# Design review: a 92-residue minibinder for an alphaproteobacterial transcriptional regulator

The target is a transcriptional regulator from Alphaproteobacteria, possibly a single domain of it: MEISRSQCPIATSLETIGDRWTLVLVRDLLAGKRKYSDFLDSPERITTSTLADRLNRMEQAGLVRKRAYQERPKRFEYTLTEKGEALLPTLQEICRWANHYMPETWKPPDWFMTRKPA
The starting binder, which served as the first baseline: SKVEEFSELIEELEEIKREAERKGASEEGKEKALDIEERVKEILKDNPEVAEKFASPLDFAKTAIKNRGAGAEYIQGLIEVVEGIREKVRNQ

Backbone model:
């Protein structure tokens, strides 16, 4: 919803996805992580407070939706929206760029690199 | 040796993949693949630099198998990670 002062699509997109965590969480959601504890297990070691903040911001930006799967205590799982899933090709291109210029980065498996958004 | 241990684990994963190609993904194949992933991490306790280098691709491959099942394409992803680990350990 936020538009950068330049109306540049790159600059505008960074208002939503330009932090160090949002695209990492999209990666995890695409791999099938859904629950809070799943995201905390990621090797980047996101803190509980950062995770809560980022998931909330991603929900407000329309990238994820949450759904209660338990009421006592109340617990949520998260899935990508159509808007969030549409970032898959963007992630694939980031991986291609990184693998080309930083060859020490690991190569994602074929199922990920050939996957199309839902 | 660790290289031999990884080679044995890769062969076990190849058998799971062949079964998935013949009969589709199974719960048994999923459980075996996730157990193999744990065994890879156990072997790497003595190689913390290798464990750190491969933590991300290993987690990605495991997560896919855990949440999407033991289809051949997901097992292949794990095979490739373990092959990379074996090569890194061989060159130390």
């Amino acid at each position: 919803m936020e538009i950068s002062r330049s109306q540049c699509p790159i600059a505008t997109s960074l208002e939503t996805i330009g932090d160090r965590w949002t695209l990492v969480l999209v990666r995890d959601l695409l791999a099938g992580k859904r629950k809070y504890s799943d995201f905390l297990d990621s090797p980047e070691r996101i803190t509980t407070s950062t995770l809560a903040d980022r998931l909330n911001r991603m929900e407000q930006a329309g990238l994820v939706r949450k759904r209660a799967y338990q009421e006592r205590p109340k617990r949520f799982e998260y899935t990508l929206t159509e808007k969030g899933e549409a970032l898959l090709p963007t992630l694939q291109e980031i991986c291609r760029w990184a693998n080309h210029y930083m060859p020490e980065t690991w190569k994602p498996p074929d199922w990920f690199m050939t996957r199309k958004p839902a | 040796s660790k290289v031999e241990e990884f080679s044995e684990l890769i062969e076990e994963l190849e058998e799971i993949k062949r079964e998935a190609e013949r009969k589709g993904a199974s719960e048994e194949g999923k459980e075996k693949a996730l157990d193999i992933e744990e065994r890879v991490k156990e072997i790497l306790k003595d190689n913390p630099e290798v464990a750190e280098k491969f933590a991300s691709p290993l987690d990605f491959a495991k997560t896919a198998i855990k949440n999407r099942g033991a289809g051949a394409e997901y097992i292949q992803g794990l095979i490739e990670v373990v092959e990379g680990i074996r090569e890194k350990v061989r060159n130390q």

Every structure and binding effect described here was computed, and none was measured in a laboratory.

1. The first mutant carried T63A. Thr63 sat in the binder's helix 3, where it lay against Ala31 and Lys33 of the target. With alanine there, the mutant was expected to be a stronger binder, so T63A was carried into the baseline. Ala63 kept its contact with Lys33 but lost the one with Ala31, and the binder's Asp59 now sat near the target's Asp28, a like charge. The contact list does not explain the gain; the smaller side chain may simply have fitted this spot better.

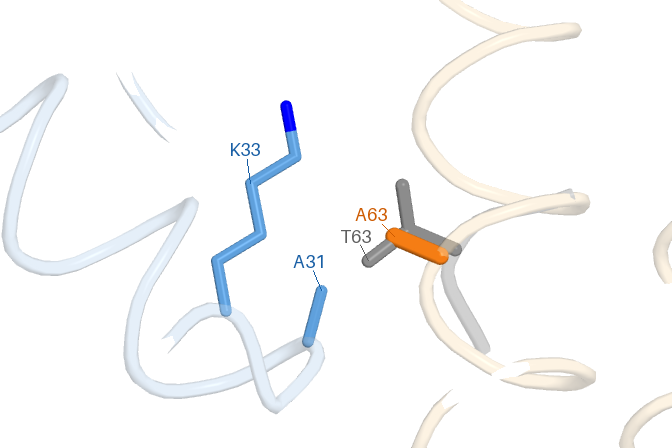
Close-up of T63A, with the old side chain in gray, the new one in orange and the target's Ala31 and Lys33 in blue. Each close-up shows one of several predicted models, with close polar atoms joined by dashes; the description keeps to bonds found in a majority of the models.

2. Next came D59R, also in helix 3. Asp59 formed a salt bridge with the target's Lys33 and touched Pro43, with Asp28 nearby as a like charge. The mutant was expected to be a weaker binder, and the baseline stayed as it was. Arg59 still touched Pro43 and formed a new salt bridge with Asp41, but the pairing with Lys33 was gone, as was Ala63's contact with that lysine. The likely reason is charge: a positive side chain cannot pair with Lys33, and the bridge to Asp41 did not appear to make up for it.

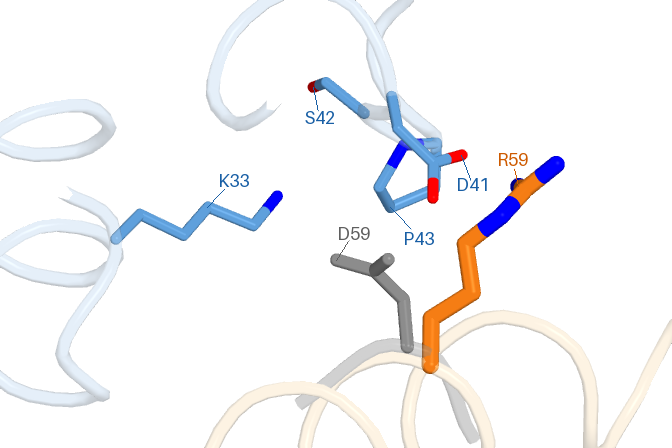
Close-up of D59R with the target's Lys33, Asp41, Ser42 and Pro43.

3. K53Q replaced a positive residue in helix 3 with a neutral, polar one. Lys53 made only marginal contact with the target's Glu104. Predicted binding was essentially unchanged, and the mutation was not kept. Gln53 had no lasting contact with the target, so little seems to have been lost because little was there to lose.

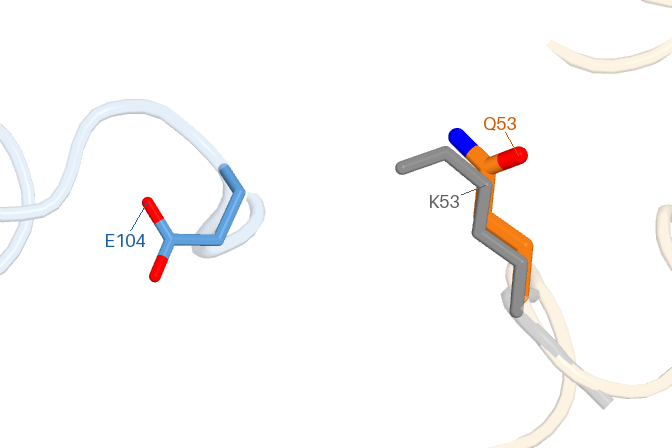
Close-up of K53Q with the target's Glu104.

4. F60A cut a large aromatic side chain in helix 3 down to a methyl group. Phe60 touched six target residues: Arg27, Ala31, Trp106, Pro109, Trp111 and Phe112. This mutant was expected to be a far weaker binder, and the baseline kept its phenylalanine. The model could no longer place the binder with confidence, so there were no new contacts to read. Alanine is probably too small to replace so much buried nonpolar surface.

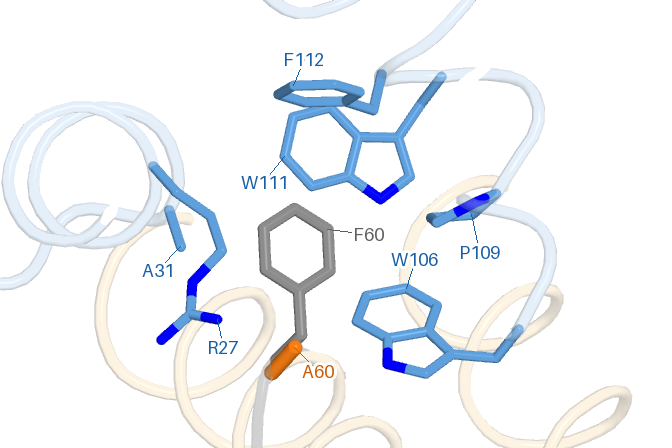
Close-up of F60A, laid onto the earlier design's pose, with the target's Arg27, Ala31, Trp106, Pro109, Trp111 and Phe112.

5. Two mutations in helix 4 were made together, V81I and G84Q. Neither Val81 nor Gly84 had a lasting contact with the target. The double mutant was expected to be a stronger binder, and both changes joined the baseline. Ile81 now rested against Pro109, while Gln84 touched Lys107 and hydrogen-bonded to its backbone. In helix 3, Ala55 gained contact with Pro43, and Ser56 exchanged its hydrogen bond to Trp106 for bonds to Arg27 and Glu44. Longer side chains probably reached target surface that the old ones could not, but the two contributions cannot be separated here.

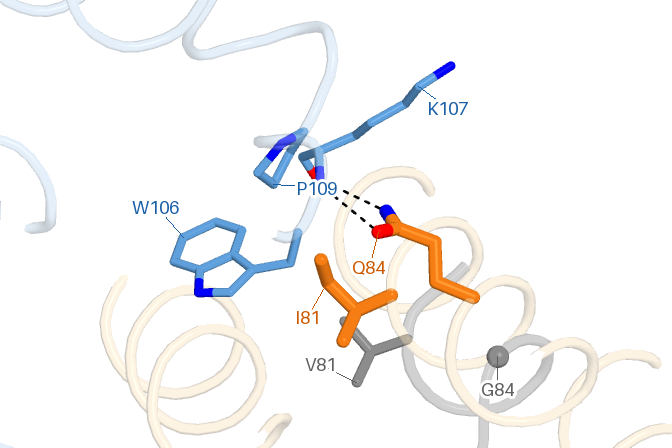
Close-up of V81I and G84Q with the target's Trp106, Lys107 and Pro109.

6. K53Q was then tried again, this time on the new baseline. Here Lys53 made slight contact with the target's Glu104 and Trp106. Once more the mutant was predicted to bind about as well as the baseline, and lysine stayed. Gln53 did form a hydrogen bond to the backbone of Glu104. That gain may have been offset by the loss of a positive charge near an acidic residue.

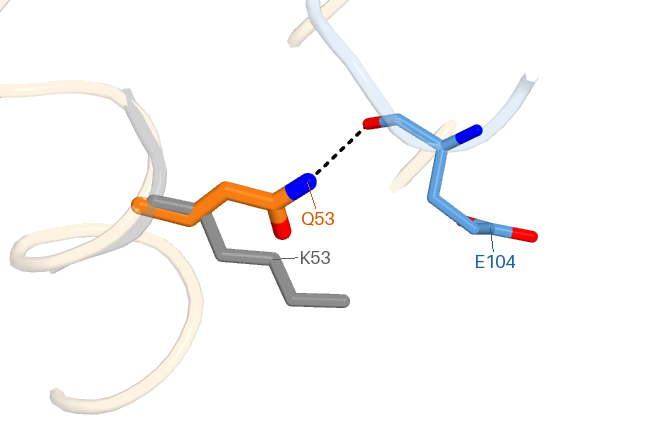
Close-up of K53Q on the updated baseline, with the target's Glu104.

7. G77A and K88Q, both in helix 4, were combined in one mutant. Gly77 came only marginally close to the target's Pro109 and Trp111, and Lys88 had no lasting contact. The pair was expected to make a weaker binder, and neither mutation was kept. Ala77 now rested against Pro109, but Ile81 lost its own contact with that proline; Gln88 touched nothing steadily. The added methyl group may have taken space that Ile81 had used, though the paired design leaves the blame unassigned.

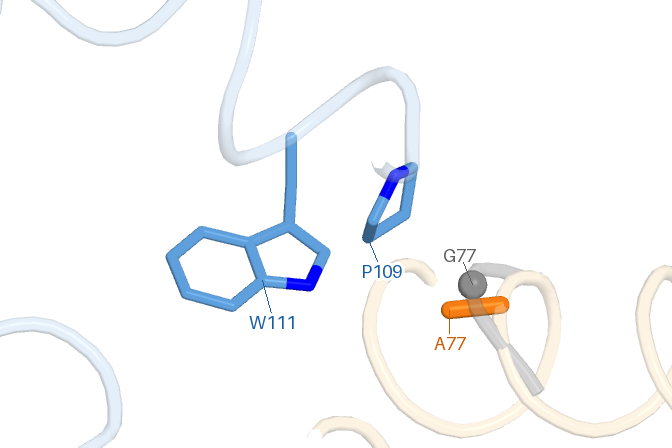
Close-up of G77A with the target's Pro109 and Trp111.

8. D59L put a nonpolar side chain where Asp59 held its salt bridge with Lys33 and its contact with Pro43. A weaker binder was expected, and aspartate remained in the baseline. Leu59 still touched Pro43 but could not pair with Lys33. Nearby, Ser56 lost its hydrogen bonds to Arg27 and Glu44, and Ala55 moved off Pro43, while the binder's Lys62 gained a salt bridge with Asp41. The missing negative charge is the simplest explanation.

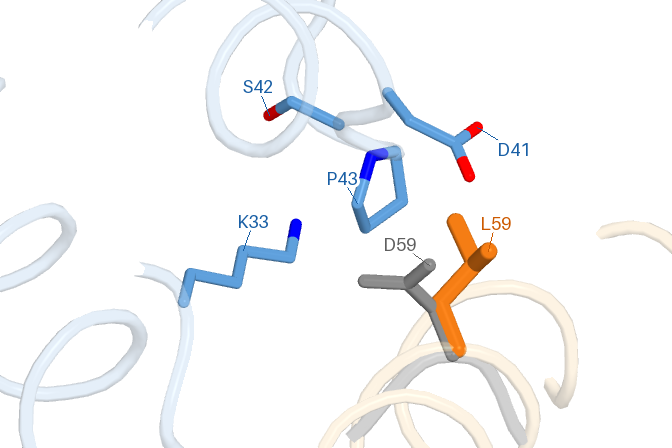
Close-up of D59L with the target's Lys33, Asp41, Ser42 and Pro43.

9. Q84L tested one of the helix 4 positions on its own. Gln84 touched the target's Lys107 and hydrogen-bonded to its backbone. With leucine the mutant was expected to be a far weaker binder, so glutamine stayed. Leu84 made no lasting contact, Ser56 returned to its hydrogen bond with Trp106 at the expense of Arg27 and Glu44, and Ala55 lost Pro43. Leucine's side chain cannot hydrogen-bond, which fits the direction of the change, but the contacts alone do not account for its size.

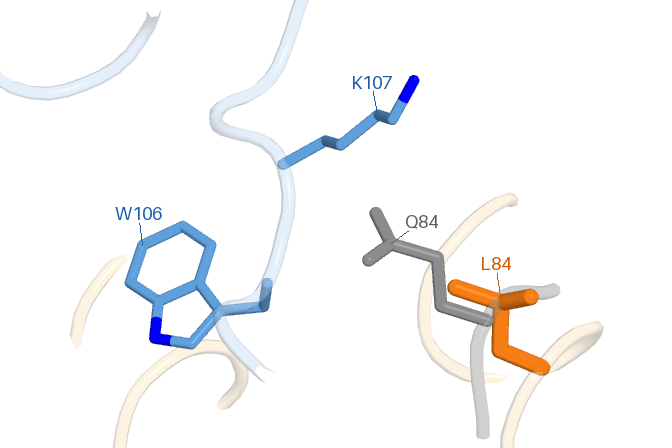
Close-up of Q84L with the target's Trp106 and Lys107.

10. F60M was paired with E80M. Phe60 still held its six contacts in the target's nonpolar pocket, and Glu80, in helix 4, hydrogen-bonded to the backbone of Asp110. Together the mutations were expected to give a weaker binder, and neither was adopted. Met60 kept every Phe60 contact except Ala31, and Met80 lay against Pro109 and Asp110 without the hydrogen bond. Losing the aromatic ring, the hydrogen bond or both could be responsible; this mutant cannot say which.

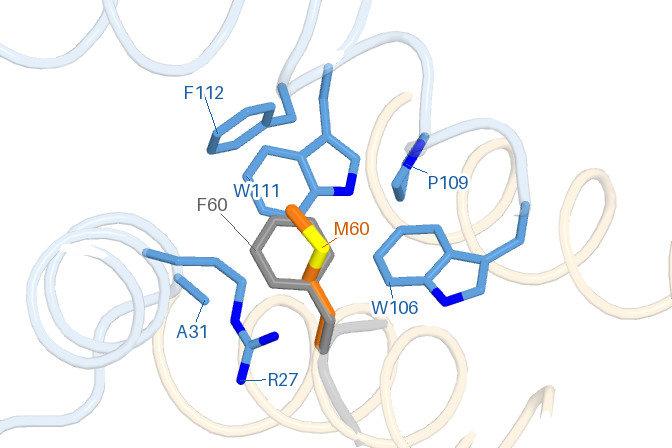
Close-up of F60M with the target's Arg27, Ala31, Trp106, Pro109, Trp111 and Phe112.

11. K88L changed a charged residue in helix 4 to a nonpolar one. Lys88 had no lasting contact with the target in this baseline. No real change in binding was predicted, and the baseline kept lysine. Leu88 made no lasting contact either, which is consistent with a position that then lay outside the interface.

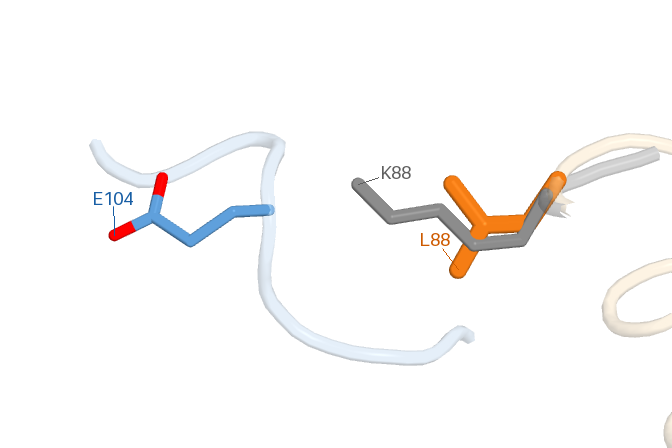
Close-up of K88L with the target's Glu104.

12. R68Q came next, in helix 3. Arg68 hydrogen-bonded to the backbone of the target's Leu30 but also sat near Arg115, a like charge. The mutant was expected to match the baseline, which was left alone. Gln68 kept the hydrogen bond to Leu30, added one to the backbone of Ala31 and touched Ala31 as well. Both side chains can hydrogen-bond, which may be why they scored alike; the contacts do not show why the extra ones brought no benefit.

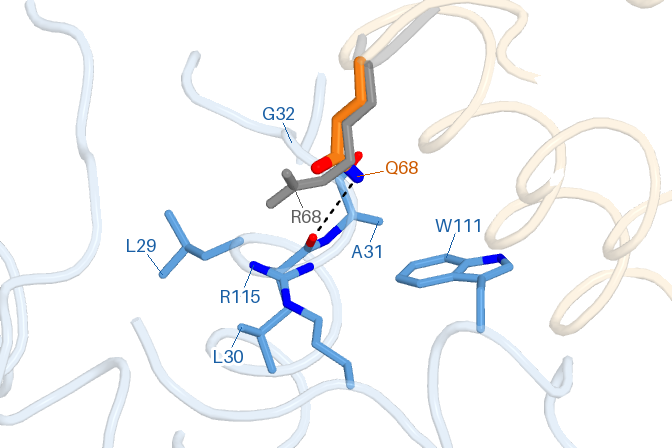
Close-up of R68Q with the target's Leu29, Leu30, Ala31, Gly32, Trp111 and Arg115.

13. Y74V removed an aromatic ring from helix 4, where Tyr74 rested against the target's Trp111. The mutant was expected to be a weaker binder, and tyrosine was retained. Val74 made only slight contact with Trp111. Arg68 moved against that tryptophan and gave up its hydrogen bond to Leu30, while Ile81 lost Pro109. Valine is smaller and not aromatic, so it probably covered Trp111 less well.

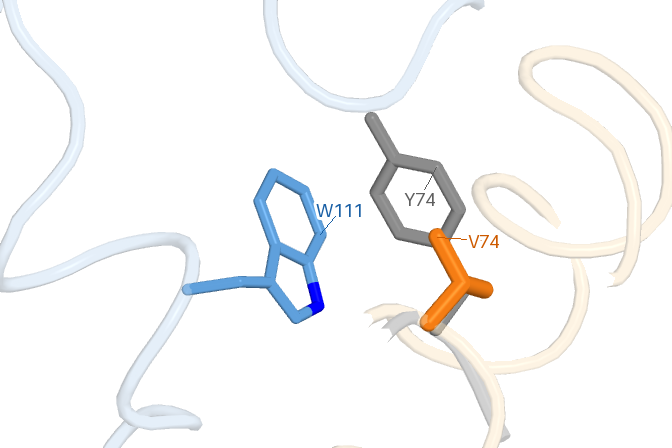
Close-up of Y74V with the target's Trp111.

14. F60D placed a negative charge where Phe60 met Arg27, Ala31, Trp106, Pro109, Trp111 and Phe112. Predicted binding fell sharply, to that of a far weaker binder, and the mutation was dropped. Again the model gave no placement reliable enough to show contacts. A small, charged side chain is poorly suited to surroundings this nonpolar, and the nearby Arg27 evidently did not compensate.

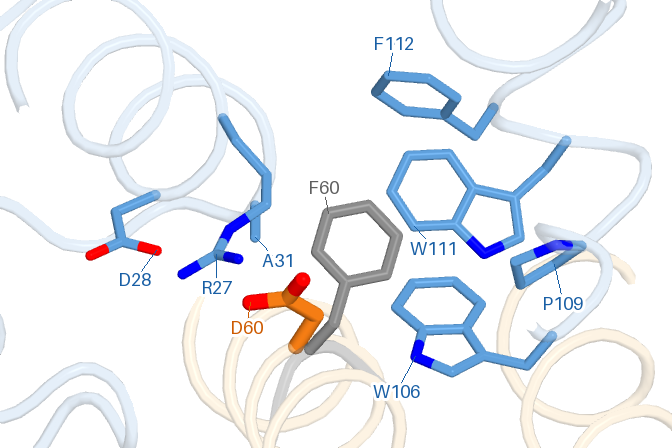
Close-up of F60D with the target's Arg27, Asp28, Ala31, Trp106, Pro109, Trp111 and Phe112.

15. E52N altered a position in helix 3. Glu52 had paired with the target's Arg45 in the starting design, but it had no lasting contact in the current baseline. The mutant was expected to bind equally well, and glutamate stayed. Asn52 had no lasting contact either, so the mutation probably had little interaction to disturb.

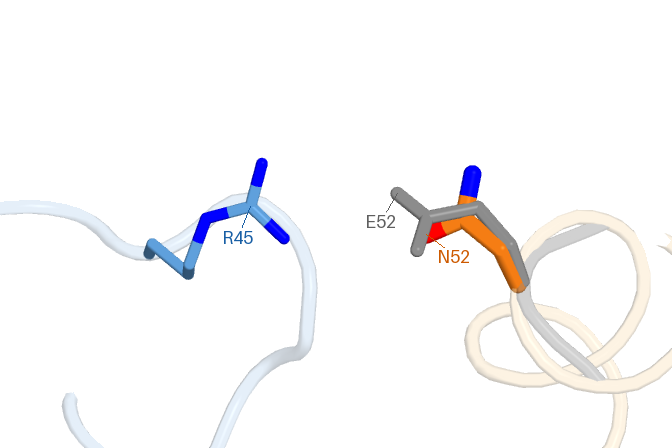
Close-up of E52N with the target's Arg45.

16. D59K returned to the site where Asp59 paired with Lys33 and touched Pro43. The mutant was expected to be a weaker binder, leaving the baseline unchanged. Lys59 formed a salt bridge with Asp41 and kept Pro43, but Ser56 lost its hydrogen bonds to Arg27 and Glu44, and Ala55 lost Pro43. As with arginine, a positive charge here gave up the attraction to Lys33, which is the likely cause.

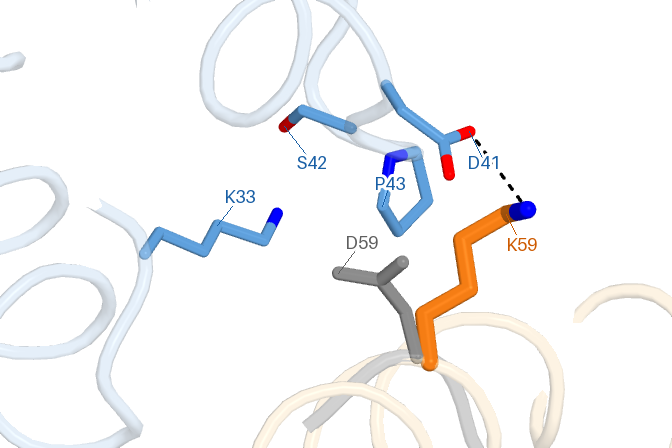
Close-up of D59K with the target's Lys33, Asp41, Ser42 and Pro43.

17. P57G replaced a proline in helix 3 that lay against the target's Trp106. The mutant was expected to be a stronger binder, and P57G entered the baseline. Gly57 itself made only slight contact with Trp106, but its neighbors did more: Phe54 now lay against Trp106, Ser56 hydrogen-bonded to it, and Lys53 touched Glu104. Ser56's bonds to Arg27 and Glu44 were lost. The smaller glycine may have let these neighbors come closer.

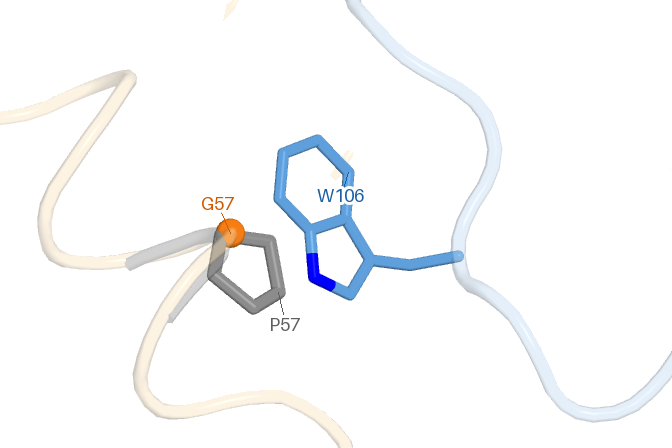
Close-up of P57G with the target's Trp106.

The overall best design was this last baseline, carrying T63A, V81I, G84Q and P57G, and it was expected to be a far stronger binder than the starting design: SKVEEFSELIEELEEIKREAERKGASEEGKEKALDIEERVKEILKDNPEVAEKFASGLDFAKAAIKNRGAGAEYIQGLIEIVEQIREKVRNQ

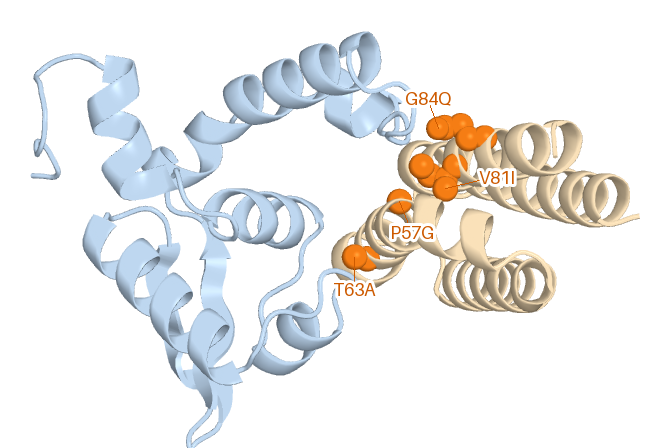
The whole final complex, with the target in pale blue, the binder in pale orange and the side chains that differ from the start as orange spheres.

What this target wants from a binder

The predictions favor a large aromatic residue at position 60, set among the target's Arg27, Ala31, Trp106, Pro109, Trp111 and Phe112. Alanine and aspartate there were strongly disfavored; methionine was tested only alongside E80M, so its own cost is uncertain. Tyrosine at 74 was preferred over valine as cover for Trp111.

Position 59 calls for a negative charge facing Lys33. Arginine, lysine and leucine were all predicted to be worse, even though both basic residues found Asp41. At 84, glutamine suited the backbone of Lys107 and leucine did not. Isoleucine at 81 reached Pro109, but its separate value was never isolated.

Small residues were favored at 63 and 57, where alanine replaced threonine and glycine replaced proline. Gly77 is best left alone for now, since G77A did poorly in a paired test.

Position 68 accepted either arginine or glutamine. Positions 52, 53 and 88 also tolerated change, but they were tested before P57G. In the final model Lys53 and Lys88 both form salt bridges with Glu104, so those two lysines deserve keeping until they are tested again.